The target is a hydrogenase maturation protease from the Parcubacteria group.

Target sequence: MKIFIFGNPDIEEDSLPVKLMPQLKKQVPNFDFVHLDPNEEWGEIPEHFVMIDTVQGIDGVMVFNDLEKIEQTPLVSLHDFDVVANLKWLKKLGTIKKITIIGVPTGGMDVNDIAESINNILINLRM

Starting nanobody, numbered sequentially along its chain: DVQLQASGGGSVQAGGSLRLSCVASQNISDFHLLGWYRQVPGSQRERVALIADDIIHYAGSVEGRFTISRDNAKNSIYLQMNNLKPEDSAVYYCRARNTRIYWGQGTQVTVSS

In silico complex, binder last:
């Protein structure tokens, strides 16, 4: 199962998902973690799009099962307009049928607690 | 085989205006994401203004000064740049995206103080 990672390692508040990739790969090796650049062409996209991204306005790791729910939550947003636009378009085409967004906060949370929360979410997706 | 031709660059004094145009070789309604990027030598291209359907997004550094628009009948997108600053000097590229990404050749904008 592919898990798509968004983030820019050169921007502190947007770097955490990318910095967690090595630890996640070791702890949950049965998942295929793929770093996507929103400004490049995306390859093959599965019907269930599972992603990890930085979300502004959250205090801890949160799961959003629909793009509209994150857009309708006050003061909460995905950091990248291109990501939202691409996902909406792929869902409109029927390429994506289900989106799961694992949102990580921009800061203020222990990295090990974030990784543990993500691991528990991913294990439950497989079940 | 999608071609984008950007034009309208030039030299202006600070506080001046320019209007950039980008003409596509096919219907721009075929692309879900259209926009303008800019690049100074030695840096990566940065987003300036994007259109996704009827939603528009601007970089914070240009919001309120730049206006992106589209004309589907002319297969064109535009960037109206007002109150130009020396920091706006760059090569400006238009971009169109569906499953593929297409770039224009770029047009130079130079703003002198």
């Amino acid at each position: 199962m592919k898990i798509f990672i968004f983030g820019n390692p050169d921007i502190e508040e947007d770097s955490l998902p990318v910095k967690l990739m090595p630890q996640l790969k070791k702890q949950v090796p049965n998942f295929d973690f793929v770093h996507l650049d929103p400004n490049e062409e995306w390859g093959e996209i599965p019907e269930h799009f599972v992603m990890i991204d930085t979300v502004q306005g959250i205090d801890g790791v949160m799961v959003f099962n629909d793009l509209e729910k994150i857009e309708q939550t006050p003061l909460v947003s995905l950091h990248d307009f291109d990501v939202v636009a691409n996902l909406k378009w792929l869902k409109k085409l029927g390429t994506i049928k289900k989106i799961t967004i694992i949102g990580v906060p921009t800061g203020g949370m222990d990295v090990n607690d974030i990784a543990e929360s993500i691991n528990n979410i991913l294990i439950n997706l497989r079940m | 085989d999608v071609q984008l031709q950007a034009s309208g660059g030039g030299s202006v004094q600070a506080g001046g205006s320019l209007r950039l145009s980008c003409v596509a070789s096919q219907n721009i309604s075929d692309f879900h994401l259209l926009g303008w990027y800019r690049q100074v030598p030695g840096s990566q291209r940065e987003r300036v203004a994007l259109i996704a359907d009827d939603i528009i997004h601007y970089a914070g550094s240009v919001e309120g000064r730049f206006t992106i628009s589209r004309d589907n009948a002319k297969n064109s997108i535009y960037l109206q740049m007002n109150n130009l600053k020396p920091e706006d000097s760059a090569v400006y590229y238009c971009r169109a995206r569906n499953t593929r990404i297409y770039w224009g050749q770029g047009t130079q904008v130079t703003v002198s103080s």

All structures and binding outcomes here are a model's predictions, and none has been measured.

The first step, R97K in the binder's CDR3, makes the design less likely to bind, by the model. R97 hydrogen-bonds to the backbone of target P38 and E40 and rests against target N86, whereas the lysine variant has no reliable placement. Lysine keeps the charge, so the site probably needs arginine's reach and its several hydrogen-bond donors. The starting design remains the current lead.

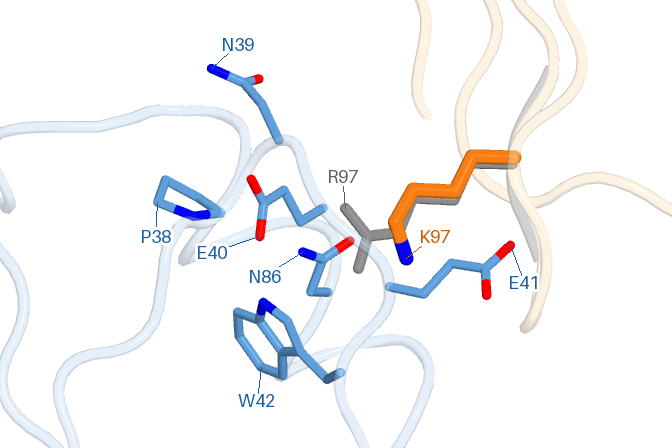
R97K near target P38, E40 and N86, with the old side chain gray, the new one orange and the target's residues blue. Dashes in these pictures mark polar contacts in a single prediction; the text follows the consensus of the predictions, so the two can differ.

H32F, in CDR1, leaves the predicted likelihood of binding about the same. Histidine hydrogen-bonds to target N86 and lies against W89. Phenylalanine gives up the bond but packs against A85, N86 and W89, apparently an even trade. H32 stays.

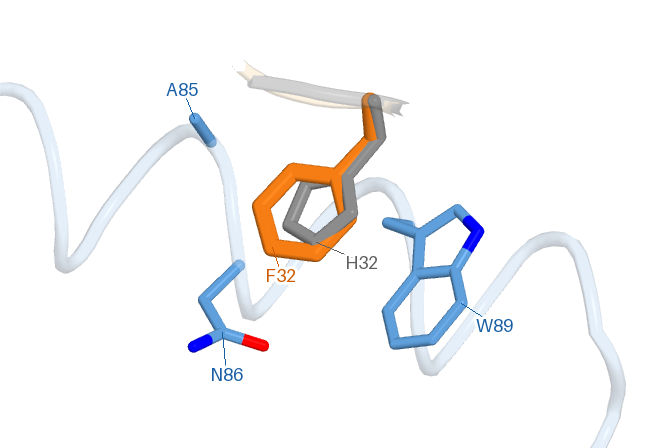
H32F beside target A85, N86 and W89.

With I101M, in CDR3, the model finds binding less likely. I101 packs against target E40 and E41 and makes a backbone hydrogen bond to E41. The methionine variant cannot be positioned with confidence; perhaps its flexible, unbranched chain steadies this contact less well.

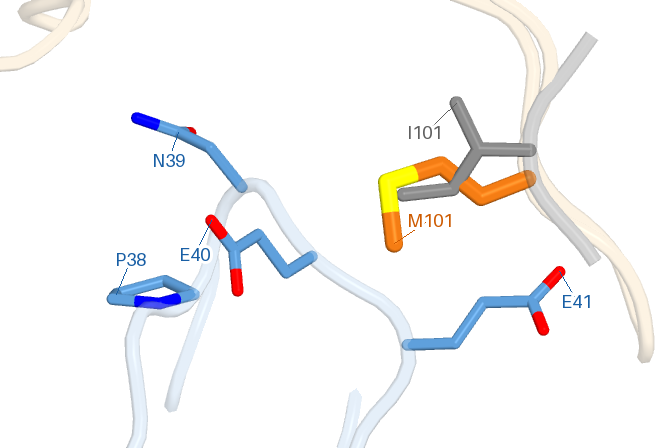
I101M beside target E40 and E41.

H32L is far less likely to bind, according to the model, and yields no dependable complex. Leucine can neither make histidine's hydrogen bond to target N86 nor offer a flat face to W89. Since phenylalanine is tolerated without that bond, the ring seems to be what matters.

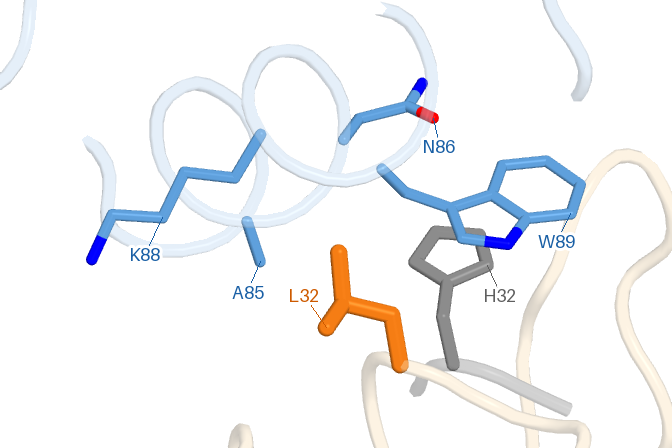
H32L near target N86 and W89.

The CDR3 substitution N98D lowers the predicted chance of binding. N98 lies against target W89, and with aspartate the arrangement of the two chains becomes uncertain. The side chains are nearly identical in shape, which suggests that negative charge is unwelcome on this acid-rich face of the target.

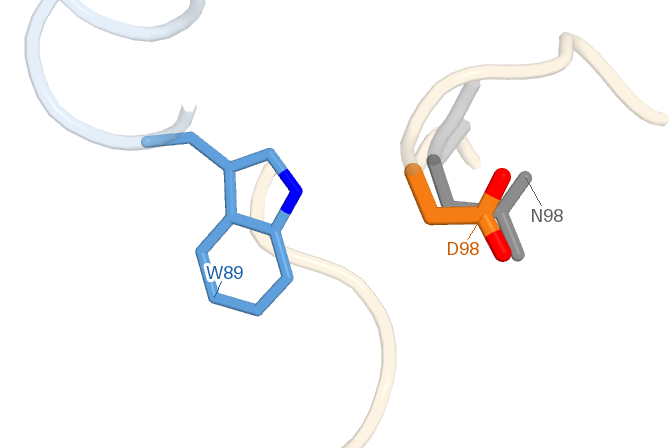
N98D next to target W89.

I56T, in CDR2, gives a design that the model rates more likely to bind. Isoleucine has no consistent contact with the target, and threonine only grazes target F81, while binder H32 gains packing against target A85. These small changes do not clearly explain the result, which may be indirect. The T56 design becomes the current lead.

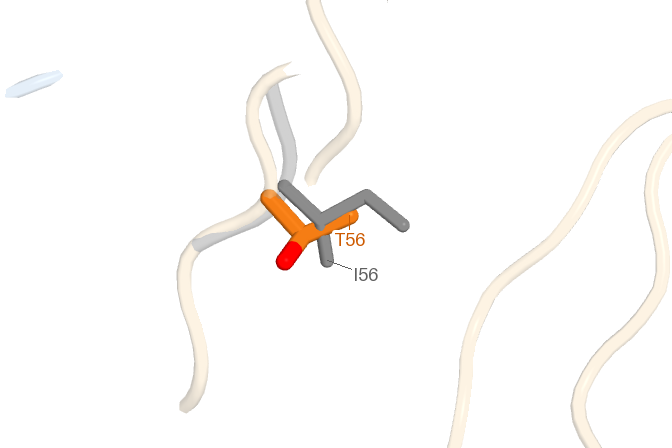
I56T, with no target residue close enough to be drawn.

Under A52L, also in CDR2, predicted binding becomes much less likely. A52 packs against target F81, as do binder L50, I55 and H57, but the leucine variant has no trustworthy bound structure. A larger side chain probably crowds the space these residues form around the phenyl ring.

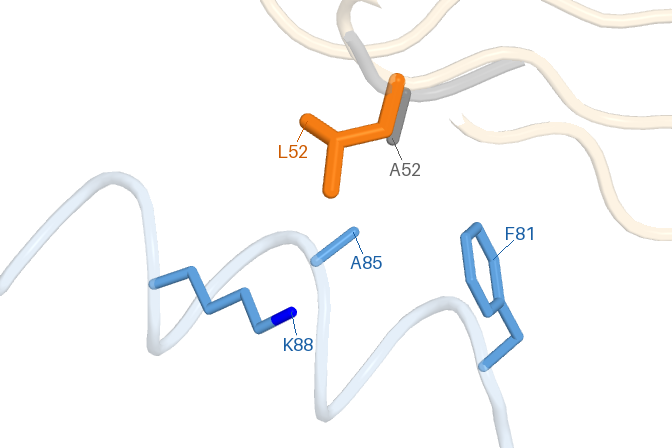
A52L near target F81, A85 and K88.

The next step, L33Q in CDR1, sharply reduces the modelled likelihood of binding. In the current lead, L33 packs against target F81, D82 and A85. With glutamine the model settles on no convincing complex, plausibly because a polar amide suits this close packing poorly.

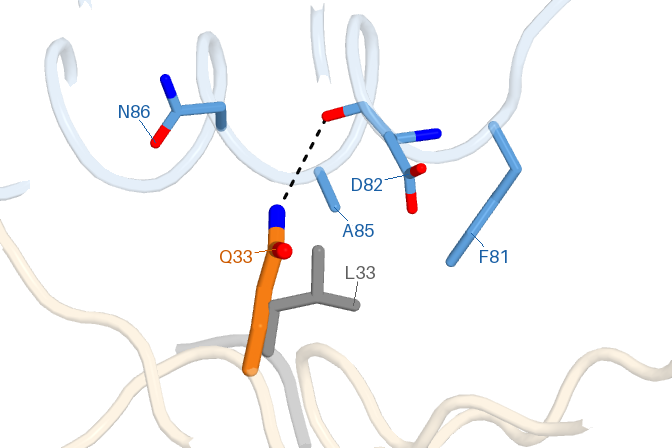
L33Q among target F81, D82, A85 and N86.

T99W, in CDR3, is more likely to bind, by the model. Threonine contacts only target W89, whereas tryptophan spreads across W89, L90 and L93. Its broad ring is a natural match for this hydrophobic stretch of helix, and covering it may account for the gain. The current lead now carries I56T+T99W.

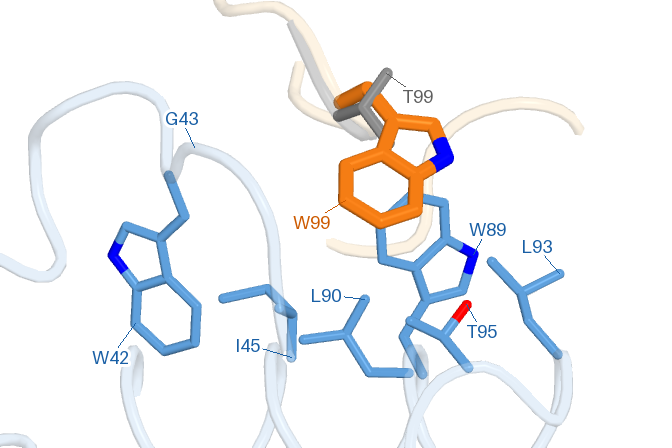
T99W near target W89, L90, L93 and T95.

For H57Y, in CDR2, the predicted chance of binding is essentially unchanged. Both rings pack against target F81, and tyrosine adds no new partner. Either seems adequate, and H57 is retained.

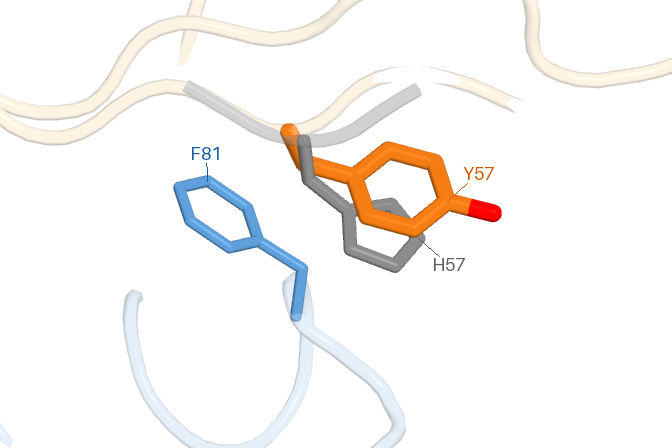
H57Y next to target F81.

L50R, in CDR2, raises the likelihood of binding in the model. Leucine packs against target F81; arginine preserves that contact and adds a salt bridge to target D82. It appears to serve both neighbors, offering a long side chain to the ring and a positive charge to the carboxylate. The current lead becomes I56T+T99W+L50R.

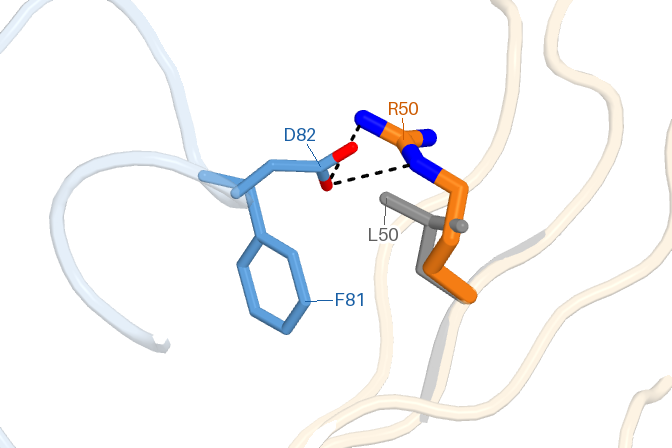
L50R beside target F81 and D82.

After W99G, the design is about as likely to bind as the current lead, by the model. W99 here covers target W89, L90, L93 and T95, while glycine only brushes E41 and W89. Losing so much packing at no evident cost shows that the contacts alone do not explain this position. Glycine's flexibility may compensate, or the earlier gain may have come partly from removing threonine. W99 stays.

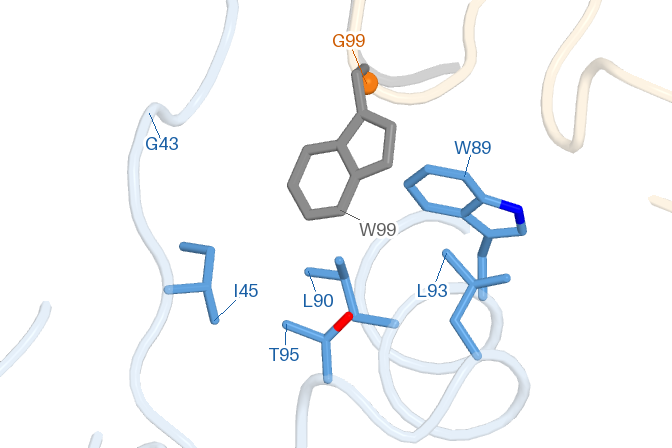
W99G near target W89, L90, L93 and T95.

The model judges I101H less likely to bind. Histidine keeps isoleucine's packing against target E40 and E41 and the backbone bond to E41, and both it and binder R95 gain hydrogen bonds to the backbone of target N39. However, binder R97 loses its bond to the E40 backbone while gaining a salt bridge to target D82, and binder R100 no longer packs against E41. The new polar contacts apparently fail to make up for this disturbance of CDR3.

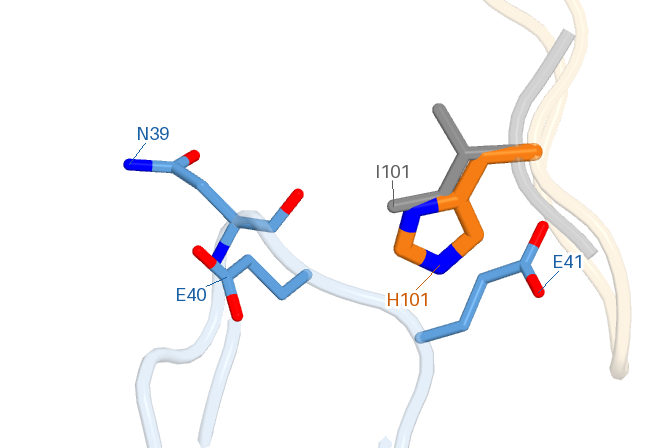
I101H beside target N39, E40 and E41.

I101L makes no appreciable difference to the predicted odds of binding. Leucine reproduces both the packing against target E40 and E41 and the backbone bond to E41. Set beside methionine and histidine, this suggests a preference for a branched aliphatic side chain. The current lead keeps I101.

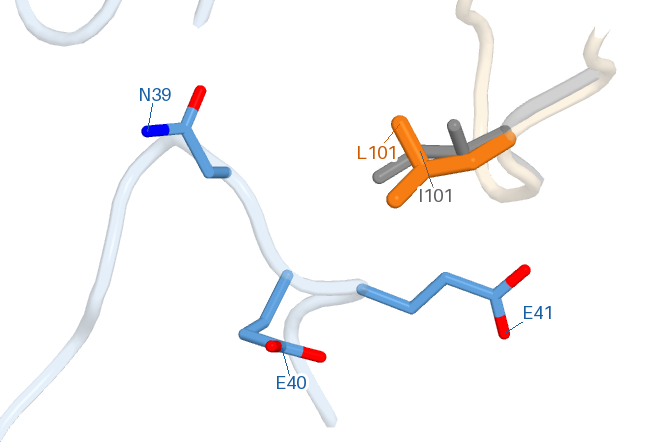
I101L beside target N39, E40 and E41.

With A52G, binding is less likely in the model. Alanine's methyl group packs against target F81, which glycine scarcely reaches. Since leucine also fares poorly, the space seems to fit about one methyl group.

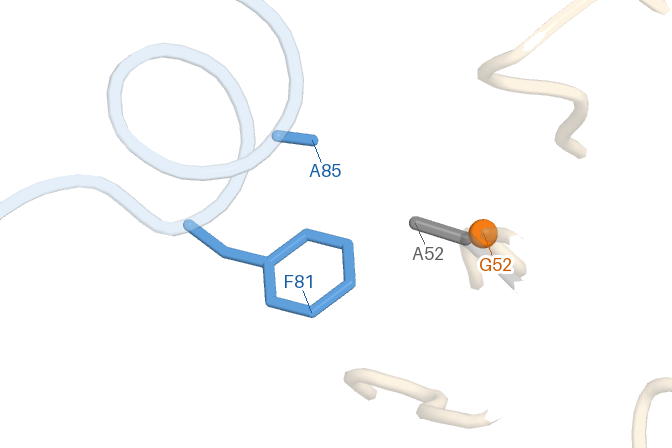
A52G near target F81 and A85.

R50G lowers the modelled chance of binding. Glycine loses the salt bridge to target D82 and most of the contact with F81. In the binder's framework, Y37 gains a hydrogen bond to D82, but R47 loses its salt bridge to target D80. The result supports the inference that R50 helps hold this aromatic and acidic patch.

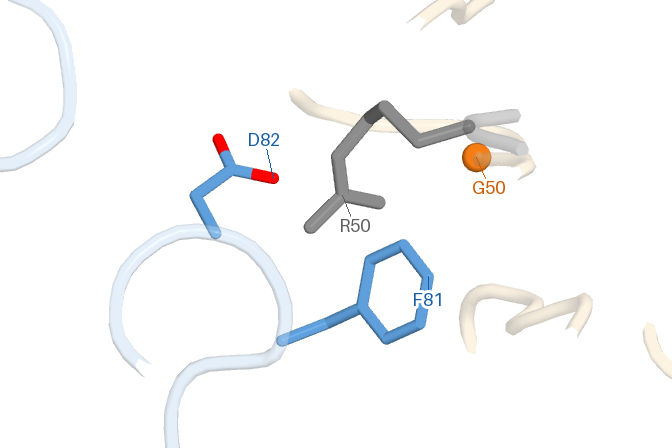
R50G near target F81 and D82.

I101P leaves the design far less likely to bind, by the model. Proline still touches target E41, but the packing against E40 and the backbone bond to E41 disappear. Binder R100 also loses its salt bridge to E41, though binder R97 gains a hydrogen bond to target N86. Proline has no backbone NH to donate and restricts the chain's shape, either of which could upset the pairing with this target loop.

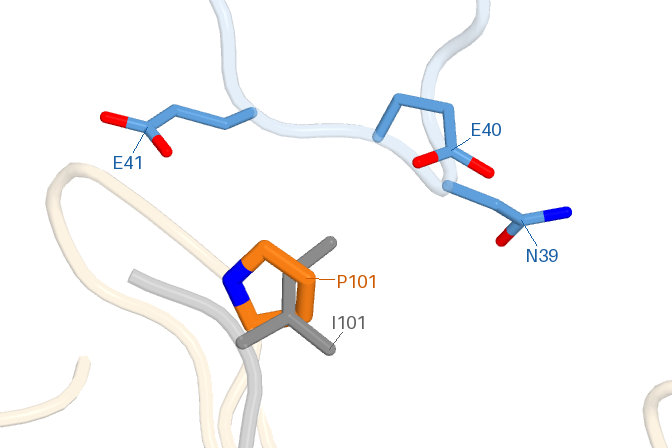
I101P beside target N39, E40 and E41.

For L33E, the predicted likelihood of binding falls steeply. Leucine packs against target F81 and D82 in the current lead, and the glutamate variant has no well-defined placement. Repulsion from D82 may contribute, but neutral glutamine also does badly, so the loss of a hydrophobic side chain is the likelier common cause.

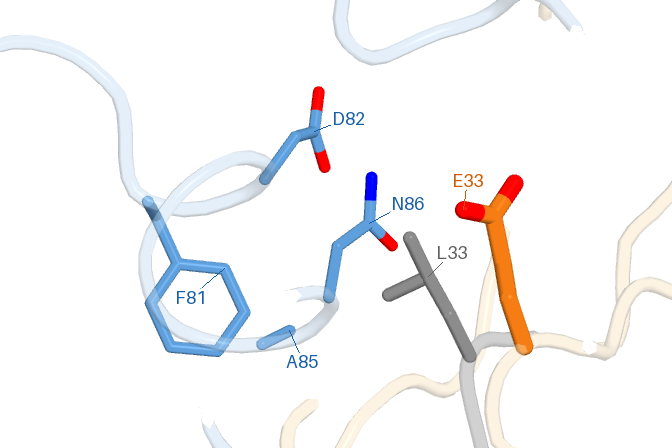
L33E among target F81, D82, A85 and N86.

L33K is much less likely to bind, in the model's estimate. Lysine packs against target D82, forms a salt bridge with it, and hydrogen-bonds to its backbone and to N86. Binder D53 gains a salt bridge to target K88, and binder R95 a bond to the target N39 backbone. Yet binder positions 33, 50 and 52 all lose their packing against F81, and binder R47 loses its bridge to target D80. Added polar bonds seem a poor exchange for enclosing F81.

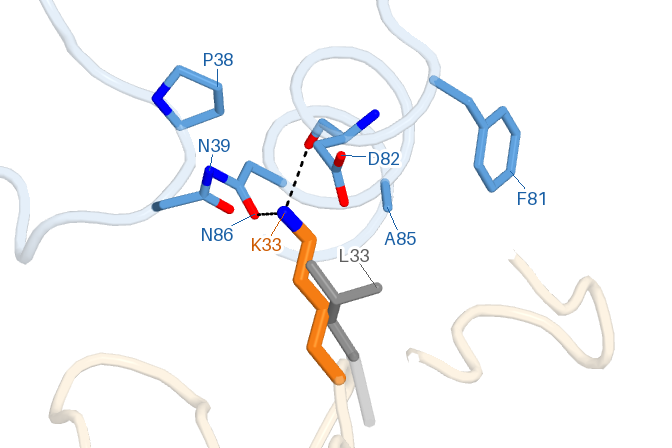
L33K among target F81, D82, A85 and N86.

The best design overall is I56T+T99W+L50R. By the model it is far more likely to bind than the starting nanobody, although its interface is predicted with only moderate confidence.

Final sequence: DVQLQASGGGSVQAGGSLRLSCVASQNISDFHLLGWYRQVPGSQRERVARIADDITHYAGSVEGRFTISRDNAKNSIYLQMNNLKPEDSAVYYCRARNWRIYWGQGTQVTVSS

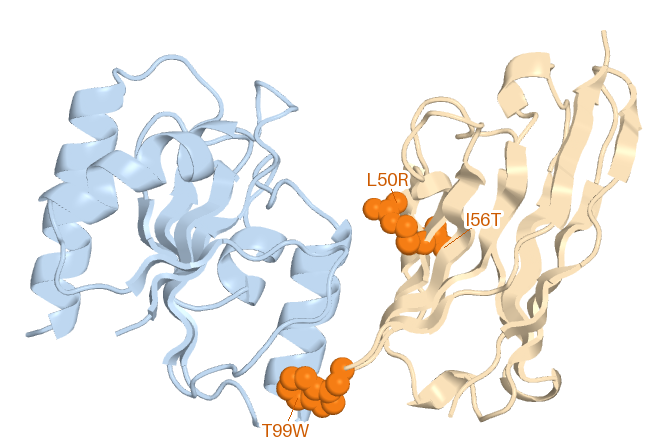
The final complex, with the target pale blue, the binder pale orange and the side chains that differ from the start as orange spheres.

The predictions favor a binder that closely surrounds target F81, using L33, R50, A52, I55 and a ring at 57. Position 33 does best with leucine, and position 52 with alanine. Arginines at binder positions 47 and 50 meet the neighboring acids, with R47 bridging target D80 and D82 and R50 bridging D82. Threonine is preferred to isoleucine at 56, for reasons that remain unclear.

Near target N86 and W89, the model favors an aromatic ring at binder position 32 and neutral asparagine at 98. Tryptophan at 99 covers the hydrophobic patch, though glycine does about as well. Along the target loop from P38 to E41, the favored arrangement has R97 bonding to the backbone, R100 pairing with E41, and isoleucine or leucine at 101 with its backbone hydrogen bond intact.

The predictions argue against polar or charged residues at 33, leucine at 32, glycine at 50, leucine or glycine at 52, lysine at 97, aspartate at 98, and methionine, histidine or especially proline at 101. New hydrogen bonds and salt bridges appear to help only when the existing packing survives.